Interviewer: The target is a helix-turn-helix transcriptional regulator from Gammaproteobacteria, with this sequence: MGKITQGEALRKLRVEVLGLKQDEYAKLVSVSRKTLSDVENNRGNYSADIINKIFKPFGLQTGLVPISKSLIASLFS

The starting nanobody, numbered sequentially along its chain, is: QVQLQESGGGLVQAGSSLRLACAATGSFLSIYAMGWYRQAPGKQRGMVAIILDDGSAAYADSVKGRFTISRDNAKNTVYLQMNSLKPEDTATYYCHALVQYRRGGLWALGYYWGQGTQVTVSS

This is the structural model for those sequences.
Amino acid sequence: MGKITQGEALRKLRVEVLGLKQDEYAKLVSVSRKTLSDVENNRGNYSADIINKIFKPFGLQTGLVPISKSLIASLFS
Amino acid sequence: QVQLQESGGGLVQAGSSLRLACAATGSFLSIYAMGWYRQAPGKQRGMVAIILDDGSAAYADSVKGRFTISRDNAKNTVYLQMNSLKPEDTATYYCHALVQYRRGGLWALGYYWGQGTQVTVSS
């Protein structure tokens, strides 16, 4: 029962759900093949824009989640 | 909850053109991706072309320059224009869609396949 990384999840989605090679997927989401490979292999840090492009075919995007619910309550008081 | 209906297959001569269509119907919120995959006897199913809701597309190397994918978001329909057909293009062509739908107050993703349409290209 292991958790998988974001990069491992991306590779599974690309291969198992869509059946695309890395160069095909990279073209589909408008990133370089190197960038896609780096994200799949957990190399480096990427902007929210890059992550949003890469996961767009699955309707996913980056978002903010609160660290604590009391913080959110104080922002709207 | 989503049905994909393909049309446009048939038997044609090499060098001819065909246009496949696939309409999505049912209960869904949006369709993130639509595409065409094909499978010939004794081979694995493989991607031919896929297109996102913003029009971004990718193609298998074997069909680049000959096939064009397009979609009509208002009709939830994807098209595959197949030009300069070769006997090697003979296969069952399957429509595929990646769909967002509501499930129990939450959002879910599903992927769906059509029943397939036969394309046969004689030499």
């Amino acid at each position: 029962m292991g958790k998988i990384t974001q990069g491992e999840a991306l590779r599974k989605l690309r291969v198992e759900v869509l059946g695309l090679k890395q160069d095909e997927y990279a073209k589909l989401v408008s990133v370089s093949r190197k960038t896609l490979s780096d994200v799949e292999n957990n190399r480096g840090n990427y902007s929210a824009d890059i992550i949003n492009k890469i996961f767009k075919p699955f309707g996913l995007q980056t978002g903010l989640v609160p660290i604590s619910k009391s913080l959110i309550a104080s922002l709207f008081s | 909850q989503v049905q994909l209906q393909e049309s446009g297959g048939g038997l044609v001569q090499a060098g001819s053109s065909l246009r496949l269509a696939c309409a999505a119907t049912g209960s869904f919120l949006s369709i993130y991706a639509m595409g065409w995959y094909r499978q010939a006897p004794g081979k694995q199913r493989g991607m031919v072309a896929i297109i996102l809701d913003d029009g971004s597309a990718a193609y298998a190397d074997s069909v680049k320059g000959r096939f064009t994918i397009s979609r009509d978001n208002a009709k939830n329909t994807v098209y595959l224009q197949m030009n300069s057909l070769k006997p090697e293009d003979t296969a069952t062509y399957y429509c595929h869609a990646l769909v967002q739908y509501r499930r129990g107050g939450l959002w879910a993703l599903g992927y769906y396949w059509g029943q397939g349409t036969q394309v046969t290209v004689s030499s």

Designer: All structures and binding changes here are computed predictions, not laboratory measurements.

Interviewer: The first round makes Y32→L + A58→W in the binder. Is it predicted to bind more weakly or more strongly?

Designer: Far more weakly, the prediction says, so the starting sequence stays. Y32, in CDR1, lies against the target's F58 and G59, and A58, in CDR2, against its L28. The variant has no reliable bound arrangement. Tryptophan may be too bulky for alanine's place, but this pair cannot separate the causes.

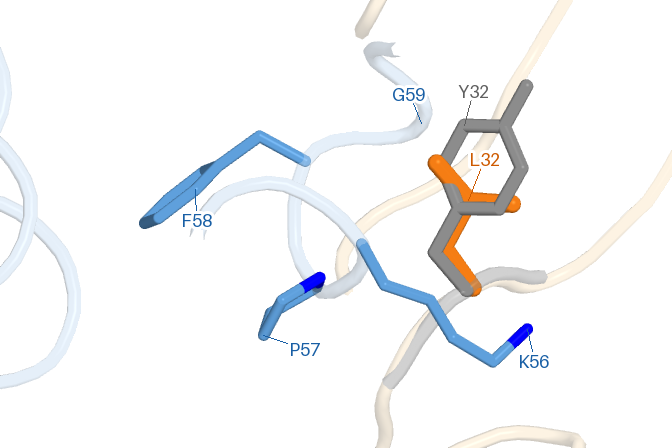
Y32→L laid onto the earlier pose near target P57, F58 and G59, with the old side chain gray, the new one orange and the target blue. Each close-up shows one of several predicted models, with close polar atoms joined by dashes; the text goes by what most predictions agree on, which may be fewer bonds.

Interviewer: Does Y32→H make the association less stable?

Designer: No, it is predicted to become more stable. Tyrosine's packing on target F58 and G59 gives way to a hydrogen bond with the backbone of P57. A smaller ring may fit this loop more comfortably. H32 enters the parent sequence, the best design so far.

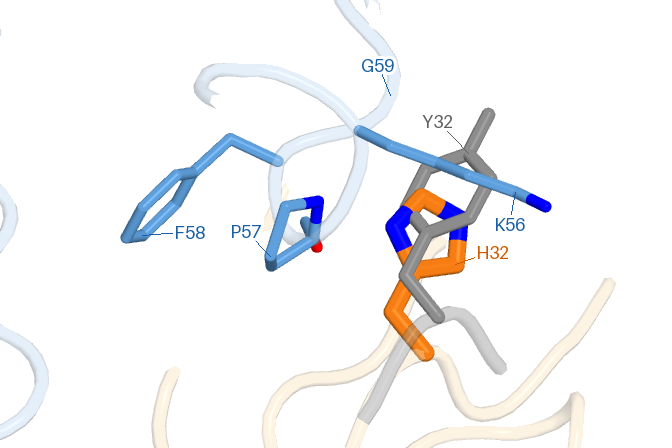
Y32→H beside target K56, P57, F58 and G59.

Interviewer: Is A58→N + W107→L an improvement or a regression?

Designer: A predicted regression, so both are dropped. N58 keeps alanine's contact with target L28, adds K27 and hydrogen-bonds to the E24 backbone. In CDR3, W107 only grazes target F58 and G59, and leucine makes no lasting contact. The binder's H96 gains target L18 while I50 loses it. Either substitution could be responsible.

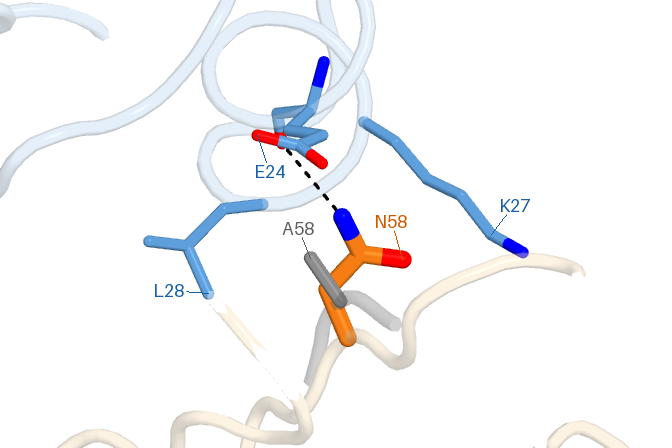
A58→N beside target E24, K27 and L28.

Interviewer: Would S56→Q, in CDR2, disrupt binding?

Designer: No, modelled binding looks undisturbed. Serine scarcely reaches target L28, whereas glutamine rests on it and hydrogen-bonds to the K27 backbone. The added contacts bring no clear benefit, and the parent sequence stays.

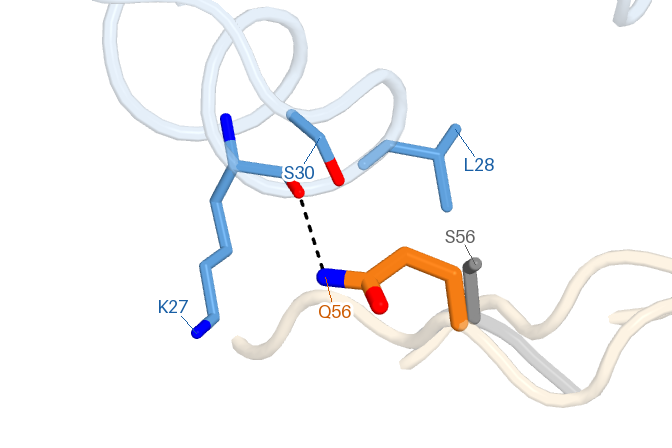
S56→Q beside target K27, L28 and S30.

Interviewer: Is L52→I + S56→N expected to bind more weakly or more strongly than the parent sequence?

Designer: More strongly, by prediction. In CDR2, I52 covers target L28 and P57 just as leucine does. N56 replaces serine's faint contact with hydrogen bonds to the L28 backbone and to S30, and the binder's D53 gains a salt bridge with target K56. The shorter amide may suit this spot, though the substitutions share the result. Both are carried forward.

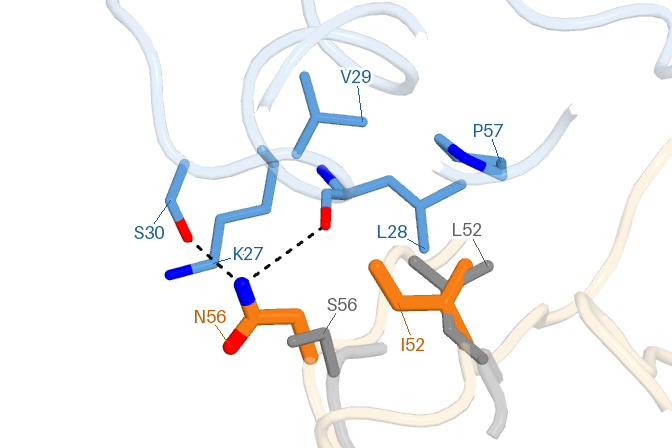
L52→I + S56→N beside target K27, L28, V29, S30 and P57.

Interviewer: Does I50→R + N56→Q destabilize the association?

Designer: Yes, severely in the prediction, which finds no convincing complex. Both are discarded. I50, in CDR2, sits against target L20 and L28, while N56 bonds to L28 and S30. Since glutamine at 56 is tolerated in an earlier round, I suspect the arginine, which would push a charge among leucines.

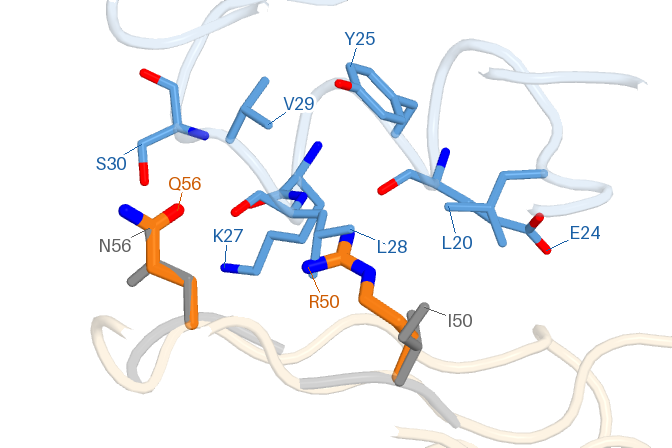
I50→R + N56→Q laid onto the earlier pose near target L20, E24, K27, L28 and S30.

Interviewer: How does L98→I, in CDR3, compare with the parent sequence?

Designer: It is a predicted improvement, and it is kept. Leucine contacts target F58, while isoleucine reaches both L18 and F58. Branching nearer the backbone may fill that hydrophobic patch better. The binder's Y111 also gains F58, and D54 gains target K56. The design advances despite losing I50's contact with L20 and the backbone hydrogen bonds from H32 to P57 and H96 to V17.

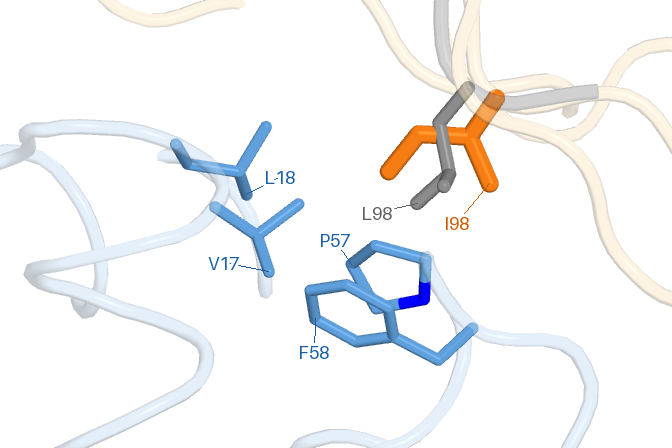
L98→I beside target V17, L18, P57 and F58.

Interviewer: Would I52→F disrupt binding?

Designer: Yes, predicted binding is badly disrupted, so isoleucine stays. It fits against target L28 and P57, but with phenylalanine there is no dependable placement on the target. The ring is hydrophobic too, so size or shape is the likelier problem.

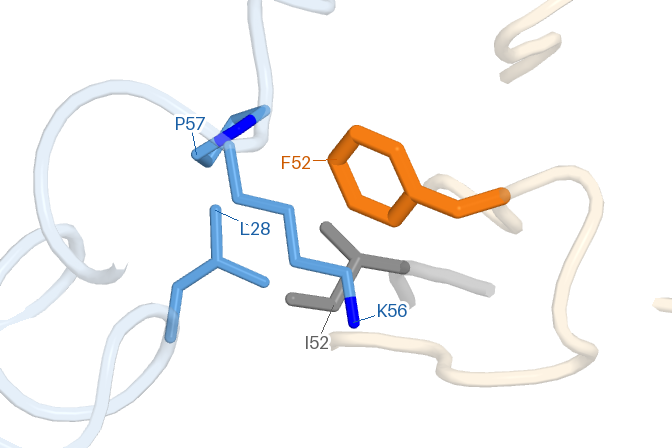
I52→F beside target L28, K56 and P57.

Interviewer: Would R103→S + Y111→Q, both in CDR3, weaken or strengthen predicted binding?

Designer: Probably neither, and the parent sequence is retained. Position 103 has no persistent contact with either side chain. Y111 lies on target V17 and F58, while glutamine only brushes V17. The binder's H32 shifts from P57 to F58 and A33 picks up P57, which may compensate.

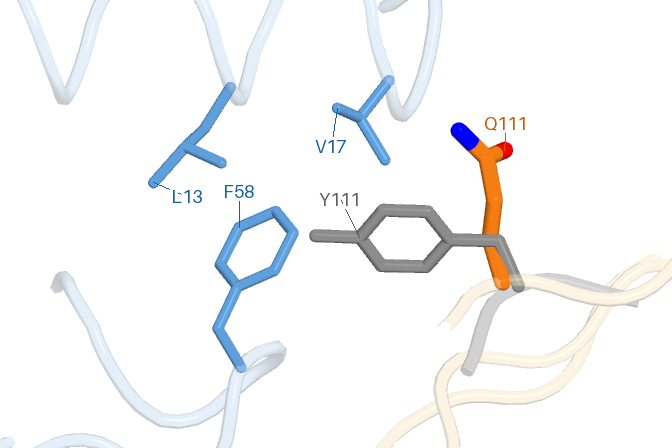
Y111→Q beside target L13, V17 and F58.

Interviewer: Does Y59→F + L109→F make the association less stable?

Designer: Yes, it is modelled as less stable, and neither is kept. Binder position 59, in CDR2, only skims target E24 either way. L109, in CDR3, presses on target F58, whereas phenylalanine hardly meets F58 or G59. That lost packing is a plausible cause, though the missing tyrosine hydroxyl could also matter.

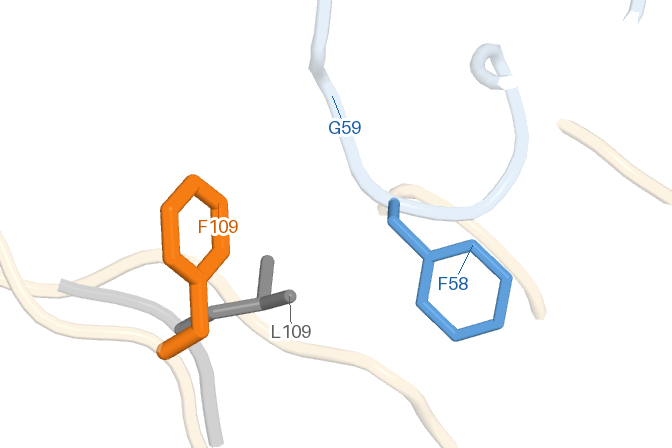
L109→F beside target F58 and G59.

Interviewer: Is H32→L + A57→R a step forward or back?

Designer: Neither; it is predicted to perform on par, so the parent sequence stands. H32 touches target P57 and G59, and leucine touches P57 and F58. Binder position 57, in CDR2, stays at the fringe of K27 and L28. Leucine being acceptable here points toward the tryptophan as the first round's problem, although the surrounding sequence differs.

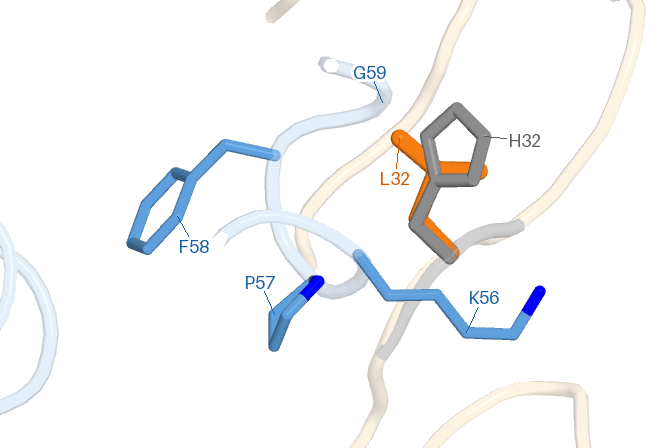
H32→L beside target K56, P57, F58 and G59.

Interviewer: Would A57→T interfere with binding?

Designer: No, computed binding is about the same. Threonine, like alanine, only grazes target K27 and L28. The binder's N56 regains its bond to the L28 backbone without a clear benefit, and alanine stays.

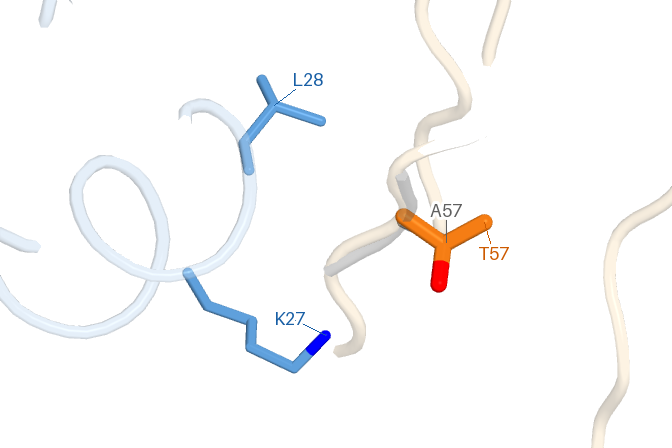
A57→T beside target K27 and L28.

Interviewer: With D53→E, in CDR2, is the variant predicted to bind more weakly or more strongly?

Designer: Roughly equally, by prediction. Aspartate forms a salt bridge with target K56, while the longer glutamate holds no stable contact. The bridge apparently adds little, perhaps because water competes for both charges. D53 remains.

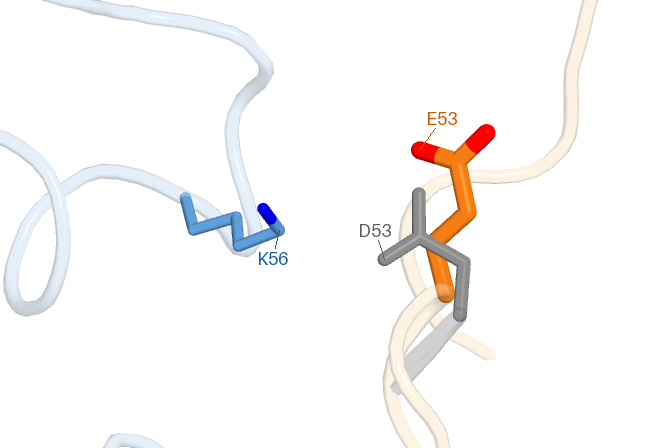
D53→E beside target K56.

Interviewer: Does Y111→Q alone make the association less stable?

Designer: No, predicted stability is about the same, and it is not adopted. The packing on target V17 and F58 again shrinks to a light touch on V17, as the binder's H32 moves to F58 and A33 meets P57. Those shifts therefore do not need the substitution at 103.

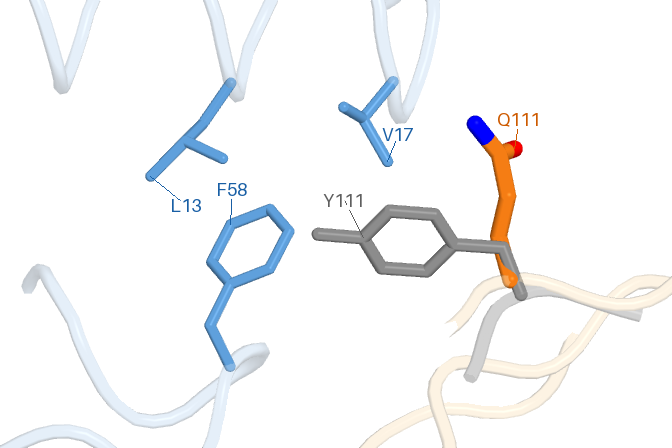
Y111→Q beside target L13, V17 and F58.

Interviewer: Is the combination D53→E + Y111→Q an improvement or a regression?

Designer: Neither, in the prediction. The salt bridge to target K56 and the tyrosine's packing on V17 and F58 both go, and H32 and A33 adjust as before. Even together these contacts seem dispensable. The parent sequence is unchanged.

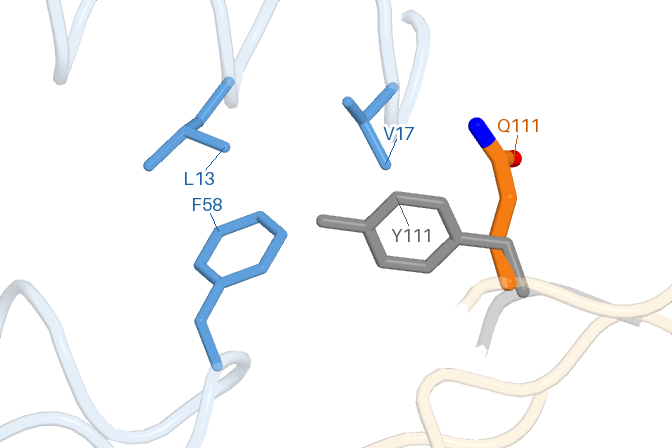
Y111→Q beside target L13, V17 and F58.

Interviewer: Would D53→Y disrupt binding?

Designer: No, it looks undisturbed in the model. Tyrosine rests against target K56 in place of the salt bridge, and the binder's neighboring D54 takes over the charge pairing. That exchange may explain the even result, which leaves D53 in place.

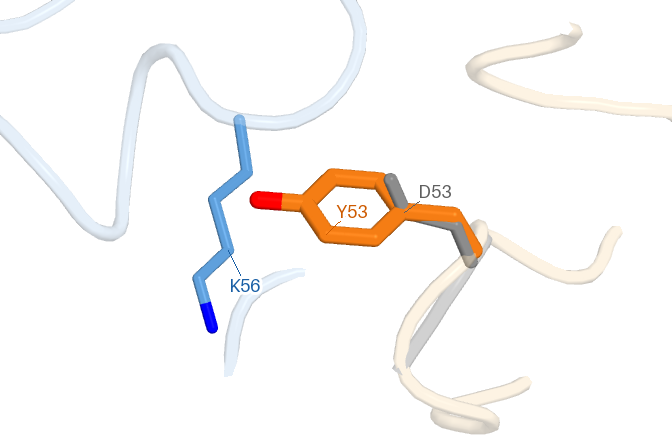
D53→Y beside target K56.

Interviewer: Would the reversion I52→L weaken or strengthen modelled binding?

Designer: Probably neither, so I52 stays. Both side chains cover target L28 and P57, with small contact shifts nearby. This suggests that the predicted gain from L52→I + S56→N owes more to the asparagine.

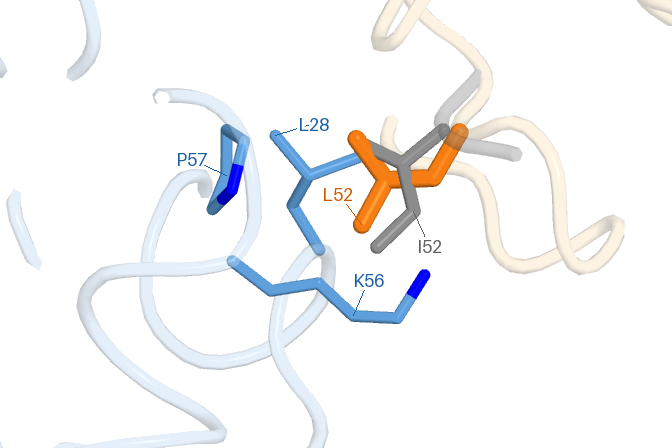
I52→L beside target L28, K56 and P57.

Interviewer: Does H96→K, in CDR3, destabilize the association?

Designer: No, computed stability hardly changes. Histidine lightly touches target V17 and L18, while lysine hydrogen-bonds to the V17 backbone, and the binder's I50 regains L18. These contacts bring no clear advantage, so histidine stays.

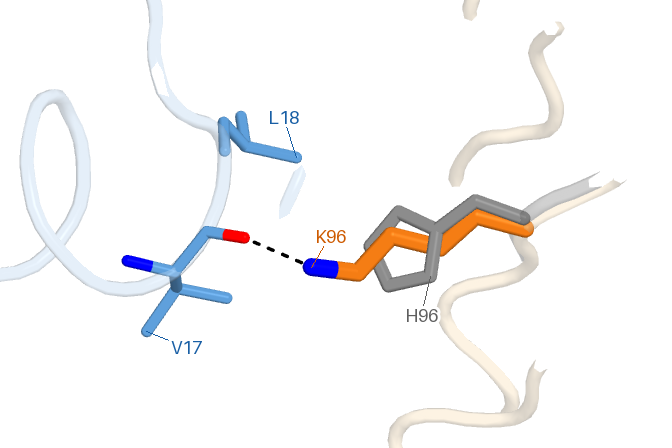
H96→K beside target V17 and L18.

Interviewer: Which design comes out best overall?

Designer: The one carrying Y32→H + L52→I + S56→N + L98→I. It is predicted to bind far better than the start, with moderate confidence in its interface. Its sequence is: QVQLQESGGGLVQAGSSLRLACAATGSFLSIHAMGWYRQAPGKQRGMVAIIIDDGNAAYADSVKGRFTISRDNAKNTVYLQMNSLKPEDTATYYCHAIVQYRRGGLWALGYYWGQGTQVTVSS

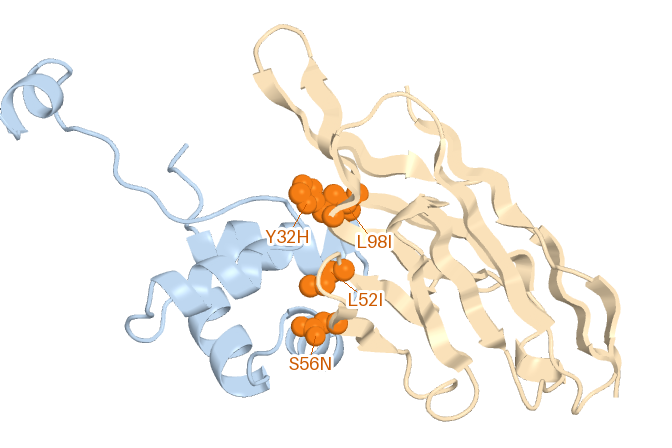
The final complex, with the target pale blue, the binder pale orange and side chains that differ from the start as orange spheres.

Interviewer: What does this target want from a binder?

Designer: The predictions favor medium-sized aliphatic side chains on its hydrophobic surface. The binder's I50 and either isoleucine or leucine at 52 cover target L28, with 52 also reaching P57. I98 spans L18 and F58, and L109 adds to the cover on F58. In the framework, Y37 packs on L18 and bonds to its backbone, while M47 meets L20 and E24, though neither is varied here.

Around that core, the predictions favor histidine over tyrosine at binder position 32, with leucine apparently acceptable, and asparagine at 56 to bond with target S30. Positions 53, 57, 96, 103 and 111 tolerate the substitutions tried.

The clearest thing to avoid is phenylalanine at 52. Arginine at 50, larger residues at 58 and phenylalanine at 109 are also suspect, though each appears only in a pair. Extra hydrogen bonds alone do not reliably improve predicted binding, and a close fit against the target's leucines and F58 seems to matter more.